# Substitutions in a nanobody against a pilus chaperone

The nanobody covers a patch of strands and adjoining loops on a fimbria/pilus periplasmic chaperone from Enterobacterales. Nonpolar side chains lie there among glutamines and positively charged residues.

Target sequence: MKKTSIYTFFVLTLLNSEYSSAAIALDRTRAIYEEGTKAISLKISNESNQLPYLAQAWIEDENFNKVTKPLLITPPIQRIEPGSKSMIRISSLPEVKDLPQDRETLFYFNLREIPPRSDKPNIMQIALQTRIKLFYRPSSIMTDSGKPWQNKLILTKEKNGYTVENPTGYYITIPDIQSYN

Starting nanobody: QVQLQESGGGLVQAGGSLRLSCAASGGSISNYALAWFRQAPGKAREFAAGILLDDFRIDYEDSVKGRFTISRDNAKNTMYLQMNSLKPEDTAVYYCAAVPYNEVEPDNLFGNADYWGKGTQVTVSS

The predicted pose of the binder on its target:
Amino acid sequence: MKKTSIYTFFVLTLLNSEYSSAAIALDRTRAIYEEGTKAISLKISNESNQLPYLAQAWIEDENFNKVTKPLLITPPIQRIEPGSKSMIRISSLPEVKDLPQDRETLFYFNLREIPPRSDKPNIMQIALQTRIKLFYRPSSIMTDSGKPWQNKLILTKEKNGYTVENPTGYYITIPDIQSYN
Amino acid sequence: QVQLQESGGGLVQAGGSLRLSCAASGGSISNYALAWFRQAPGKAREFAAGILLDDFRIDYEDSVKGRFTISRDNAKNTMYLQMNSLKPEDTAVYYCAAVPYNEVEPDNLFGNADYWGKGTQVTVSS
Repeated sequence: MKKTSIYTFFVLTLLNSEYSSAAIALDRTRAIYEEGTKAISLKISNESNQLPYLAQAWIEDENFNKVTKPLLITPPIQRIEPGSKSMIRISSLPEVKDLPQDRETLFYFNLREIPPRSDKPNIMQIALQTRIKLFYRPSSIMTDSGKPWQNKLILTKEKNGYTVENPTGYYITIPDIQSYN
Repeated sequence: QVQLQESGGGLVQAGGSLRLSCAASGGSISNYALAWFRQAPGKAREFAAGILLDDFRIDYEDSVKGRFTISRDNAKNTMYLQMNSLKPEDTAVYYCAAVPYNEVEPDNLFGNADYWGKGTQVTVSS
């Protein structure tokens, strides 16, 4: 009896650890803004079936400073009813022409939820935030659809490892590299 | 840059009412969380009322709750504070303030105001 109750409680505790998910969900884990595009639309949803939430959005530069140019968020805040979906639009301003034209520029897109007011005393409400990479891609470096760019990396074997050269204008993510001698 | 101008202050007897207005120019108030702060003589400026989108989040300082009503009219680019059942302790300079939505913090919705009006005097006589 006592041992069985303890083990059952621990199993239930482990299963509950997954449900600290955001009420406002975003449809992607990275965004790419290609030059010449009028806007990109990011889909968001309120995963709460009971409460409305505000969705707050903003852009940061690569150093995590909040910026309002050269990319613009519309709307910067909105109410989303329970179970409902909406969109956030990112558009460019003329200042995108001041960005490097031979490589992508890294920004961050942020989405934070603001919960409704709680009437319960001594309750701390959690406001989860999603931050994803947002790349601005100039037209001068765009590739044909479907062509792999990853094979353009130049690996030079050295005595104690490899030197990686990236001659492209694209950001890369290098997953775990196999151990070398 | 948004610019804010208060109006509607004045002298009123205790138990009376006033309606303050905060007109904005140089930007749309639809892009801001809005608040009223007040500063009584010899005291620090304190939060009185705030509005984040129309009726989603409206907060009042406890001493004004039930007597003051904040509202906004995005078409007129104006925020209002209806003050009823005024007391002598409501005597203060009232400031409107604006927080850009990207500067709103969930644990202090109105604390990062960068844009302020010049204030309007409200005096409540006993």

Numbering runs sequentially along each chain, with no antibody scheme. All structures are computed, and every effect on binding comes from a calculated score rather than a measurement. Each step modifies the running best, initially the starting nanobody.

Step 1. Q: Binder A113, in CDR3, has no steady contact with the target. What does A113→M do?
A: It is predicted to be harmful and is dropped. The variant cannot be placed confidently on the target, which the contacts do not explain.

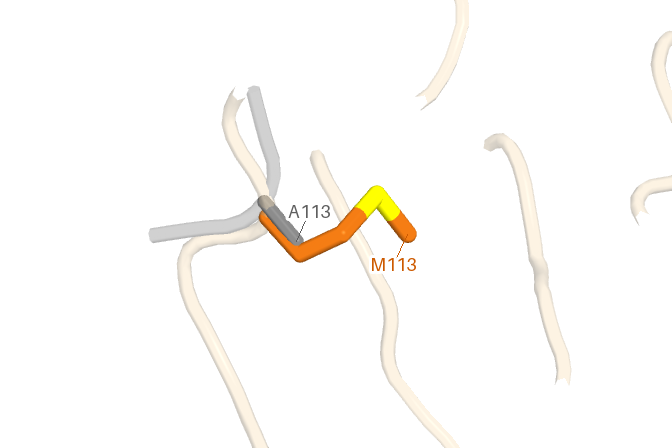
A113→M, with no target residue near enough to draw; close-ups show old side chains in gray, new ones in orange and target residues in blue. Throughout, dashed lines are the polar contacts of just the one model drawn; the text follows the consensus of the predictions, so the two can differ.

Step 2. Q: In CDR2, binder L53 rests on target I77 and Q78, and binder F56 covers target P52, Y53, L54, R79, P115 and P116. In CDR3, L109 grazes target I114. How does L53→I/F56→E/L109→I fare?
A: It is predicted to bind far worse and is discarded. No reliable complex emerges. A charge against the largely nonpolar patch at position 56 may be costly, but the three effects cannot be separated.

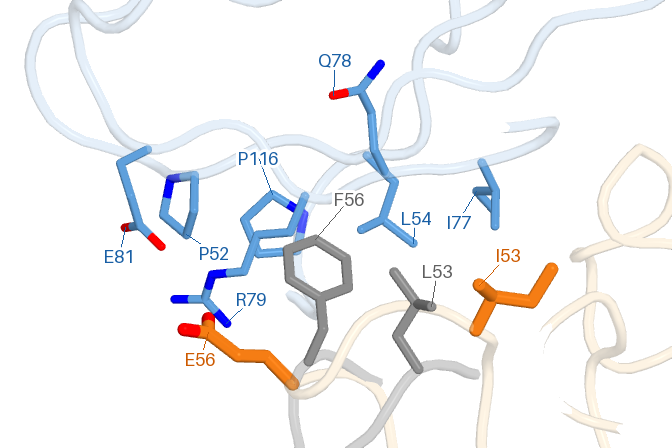
F56→E and L53→I, overlaid on the earlier pose near target P52, L54, I77, Q78 and R79.

Step 3. Q: In CDR3, N102 lies against target W58 and forms a backbone hydrogen bond to target K66, which binder E103 brushes. Binder P106 meets target R112 and A127. What follows from N102→L/E103→H/P106→W?
A: The trio is computed to be favorable and becomes the running best. Binder L102 keeps the old contacts and adds packing against target K66, while H103 remains peripheral. Binder W106 additionally reaches target I114, P115 and Q125, though binder L53 loses target I77. Greater buried surface plausibly helps, with no single substitution isolated here.

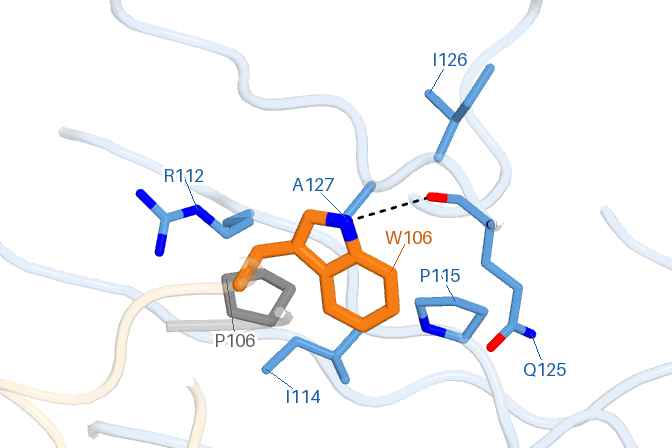
P106→W among target R112, I114, P115, Q125 and A127.

Step 4. Q: Binder L53 now touches target L54, Q78 and R79. Binder D55 skims that arginine, and F56 covers its proline-rich patch. What comes of L53→F/D55→S/F56→E?
A: The result is far inferior by the score and is set aside. Its placement is uncertain. F56→E recurs from step 2, casting suspicion on glutamate without isolating it.

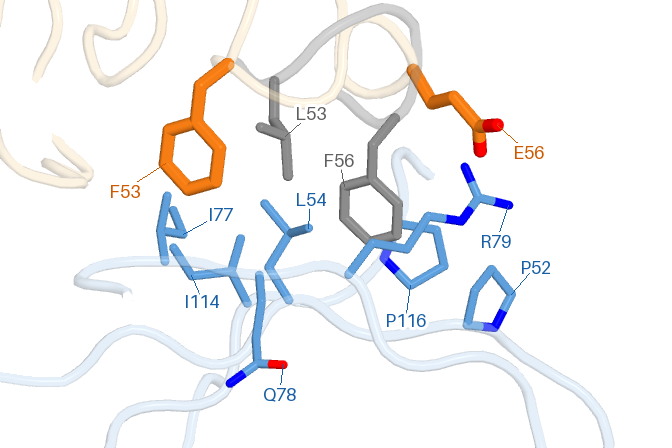
F56→E and L53→F, superposed on the earlier pose beside target P52, L54, Q78, R79 and P116.

Step 5. Q: Binder I58, in CDR2, makes a backbone hydrogen bond to target R117. Does I58→T matter?
A: Yes, it is predicted to be very harmful, so isoleucine stays. No dependable pose is found. Threonine could make the same backbone bond, so the cause may be indirect, perhaps an altered loop shape.

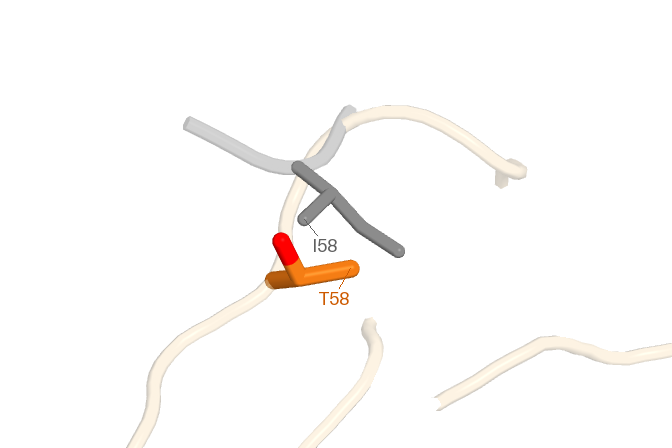
I58→T, with no target residue close enough to draw.

Step 6. Q: Binder R57, in CDR2, leans on target R117. In CDR3, Y101 touches target P76 and I77 and has a backbone hydrogen bond to Q56, while binder V104 has such bonds to target Q56 and R112. What about R57→L/Y101→W/V104→T?
A: The set is computed to be strongly unfavorable and is not kept. With no trustworthy pose, the loss cannot be traced to one substitution.

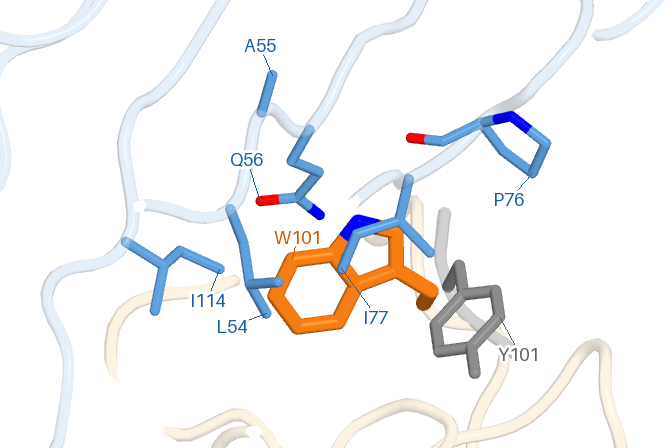
Y101→W, laid onto the earlier pose near target Q56, P76 and I77.

Step 7. Q: Binder F56 spans target P52, Y53, L54, R79, P115 and P116. What is the effect of F56→W?
A: This variant is predicted to bind much worse and is dropped. Tryptophan touches the same residues, but binder L52 loses target I114, and binder L53 loses target Q78 and R79. The larger ring probably displaces its neighbors.

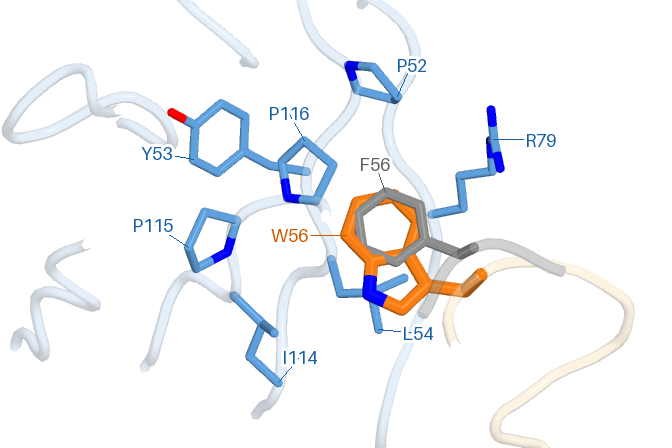
F56→W against target P52, Y53, L54, R79, P115 and P116.

Step 8. Q: Binder L52, in CDR2, sits on target L54, I77 and I114. Binder Y101 meets target Q56, P76 and I77, and E105 in CDR3 currently only grazes target K66 and R112. How does L52→R/Y101→F/E105→Q compare?
A: By the score it is far inferior, and the running best stands. The binding geometry is unresolved. Arginine in a nonpolar cluster is one possible cause.

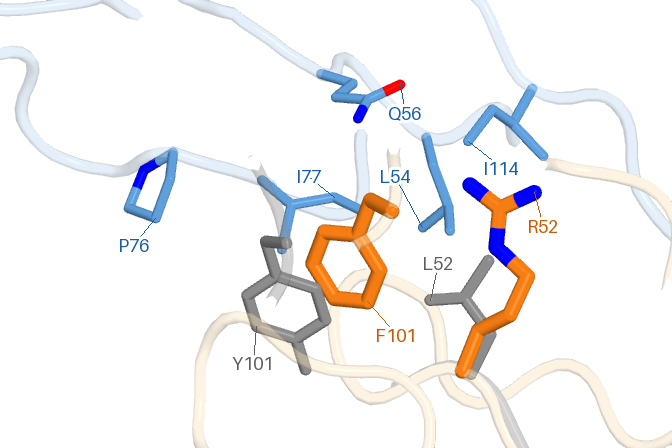
Y101→F and L52→R, overlaid on the earlier pose with target L54, Q56, P76, I77 and I114.

Step 9. Q: With binder L52 on target L54, I77 and I114, what happens with L52→I alone?
A: It is computed to be highly unfavorable, so leucine remains. No convincing complex results. Both residues are equally large and nonpolar, which suggests that the position of the branch matters.

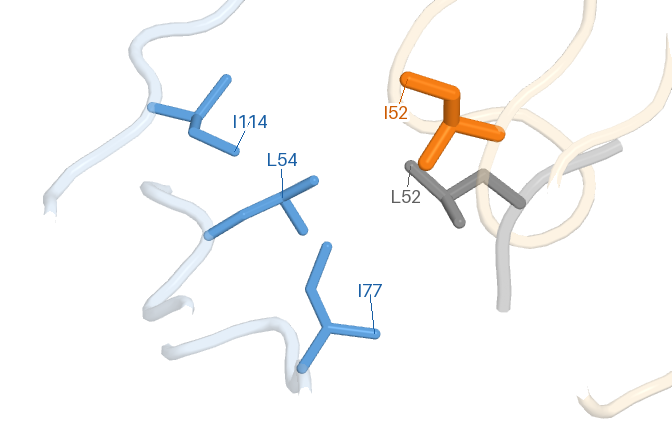
L52→I beside target L54, I77 and I114.

Step 10. Q: Binder Y101 lies on target P76 and I77, with its backbone bond to Q56. What does Y101→W do by itself?
A: The variant is predicted to bind far better and becomes the running best. Those contacts persist, although binder L53 loses target R79. The broader ring may cover the nonpolar pair more fully. The loss in step 6 thus probably involves the other substitutions or their combination with this one.

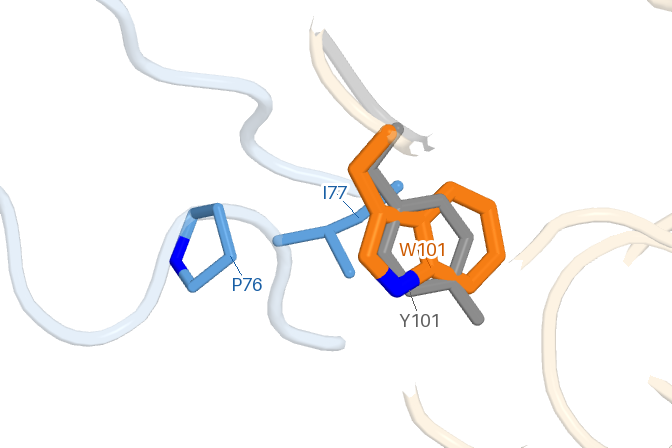
Y101→W next to target P76 and I77.

Step 11. Q: Binder L52 now contacts target L54 and I114. How does L52→W turn out?
A: It is predicted to be very harmful and is discarded. Tryptophan also reaches target I77, but binder R57 loses a hydrogen bond to the backbone of target P115. The extra bulk may shift CDR2.

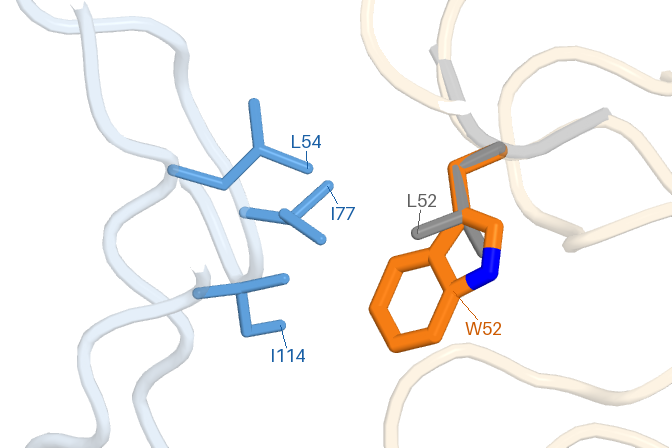
L52→W with target L54, I77 and I114.

Step 12. Q: Binder F56 still covers the patch around target P52 and P116, while V99 in CDR3 has no steady partner. What results from F56→I/V99→K?
A: The pair is superior by the score and is carried forward. Binder I56 keeps target P52, L54, R79 and P116, gives up Y53 and P115, and gains a backbone-to-backbone hydrogen bond with R117. Target R79 regains binder L53 and forms a salt bridge with binder D54. Target I114 gains binder R57 but loses binder W106. A smaller residue may let CDR2 settle closer, although K99, still without steady contact, could contribute indirectly.

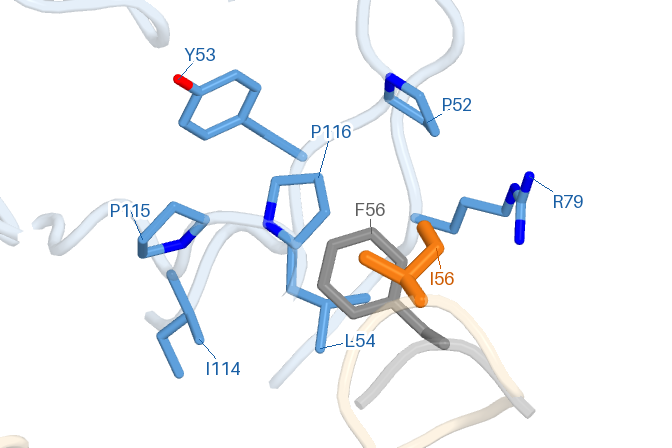
F56→I amid target P52, Y53, L54, R79, P115 and P116.

Step 13. Q: Salt bridges join binder D54 to target R79 and binder E105 to target K66 and R112. Binder I58 lightly touches target R117. Where does D54→Y/I58→F/E105→D lead?
A: It is computed to be strongly unfavorable and is left behind. The pose is unreliable. Tyrosine removes a charge and aspartate shortens the reach of another, so weakened salt bridges are plausible, but I58→F may also matter.

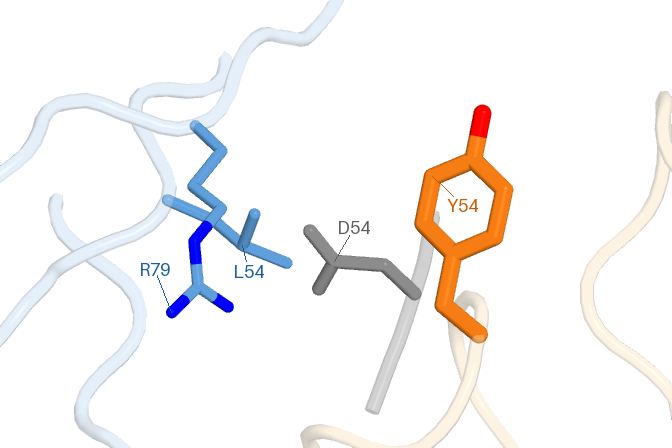
D54→Y near target L54 and R79.

Step 14. Q: Binder W106 rests against target R112, P115, Q125 and A127. What does W106→V change?
A: The design is predicted to bind worse, so tryptophan stays. Valine retains only target R112 and A127, and binder R57 loses target I114 and its hydrogen bond to Q125. Like the original proline, valine seems too small to span this site.

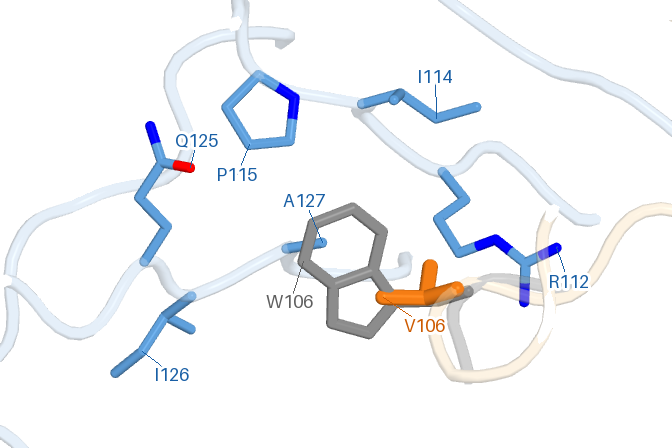
W106→V facing target R112, P115, Q125 and A127.

Step 15. Q: Binder R57 hydrogen-bonds to target Q125 and the P115 backbone, and lies against target I114 and the like-charged R117. How does R57→Y fare?
A: It is far inferior by the score, and arginine is retained. The variant has no well-defined placement. Arginine's hydrogen bonds probably outweigh any charge repulsion.

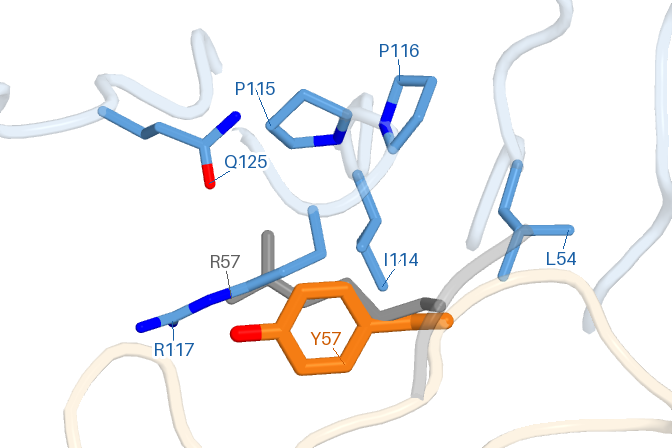
R57→Y, superposed on the earlier pose near target I114, P115, R117 and Q125.

Step 16. Q: Binder L52 touches target L54 and I114, and binder L53 touches target L54, I77, Q78 and R79. What follows from L52→K/L53→S?
A: The pair is predicted to be severely harmful and is dropped. No credible pose is obtained, possibly because two polar side chains replace the nonpolar cover over target L54.

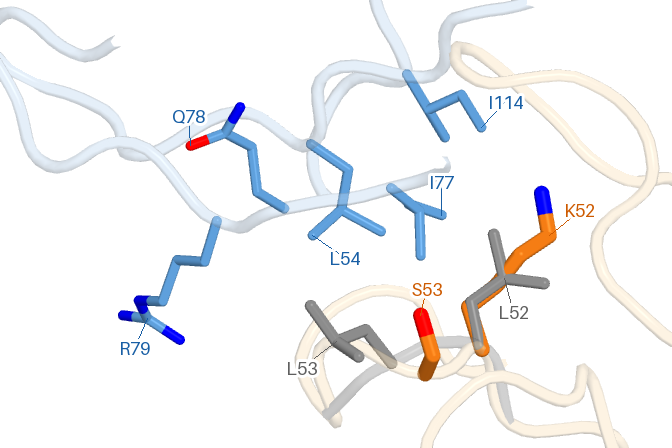
L53→S and L52→K, laid onto the earlier pose with target L54, I77, Q78, R79 and I114.

The overall best is the design from step 12, carrying F56→I/V99→K/Y101→W/N102→L/E103→H/P106→W. It is predicted to bind far better than the start, with a confidently modelled interface.

Final nanobody: QVQLQESGGGLVQAGGSLRLSCAASGGSISNYALAWFRQAPGKAREFAAGILLDDIRIDYEDSVKGRFTISRDNAKNTMYLQMNSLKPEDTAVYYCAAKPWLHVEWDNLFGNADYWGKGTQVTVSS

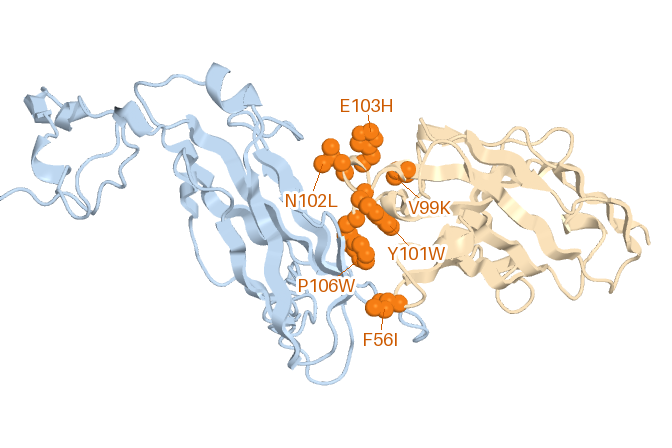
The final complex, with the target pale blue, the binder pale orange and side chains that differ from the start as orange spheres.

The predictions favor an interface carried by CDR2 and CDR3. In CDR3, they favor tryptophan at 101, over target P76 and I77, and at 106, across target R112, P115, Q125 and A127. Binder L102 fits against target W58, though its benefit is never isolated. In CDR2, they favor medium-sized aliphatic residues: L52, L53 and I56, the last tested only with K99.

Around this packing, the favored model pairs binder acids with target bases: D54 and D55 with R79, D59 with R117, and E105 with K66 and R112. Binder R57 and the V104 backbone supply hydrogen bonds. The predictions argue against tryptophan at binder positions 52 or 56, isoleucine at 52, tyrosine at 57, threonine at 58, valine at 106 and methionine at 113. Charges at 52 or 56 also look unfavorable, though that evidence comes only from combined substitutions.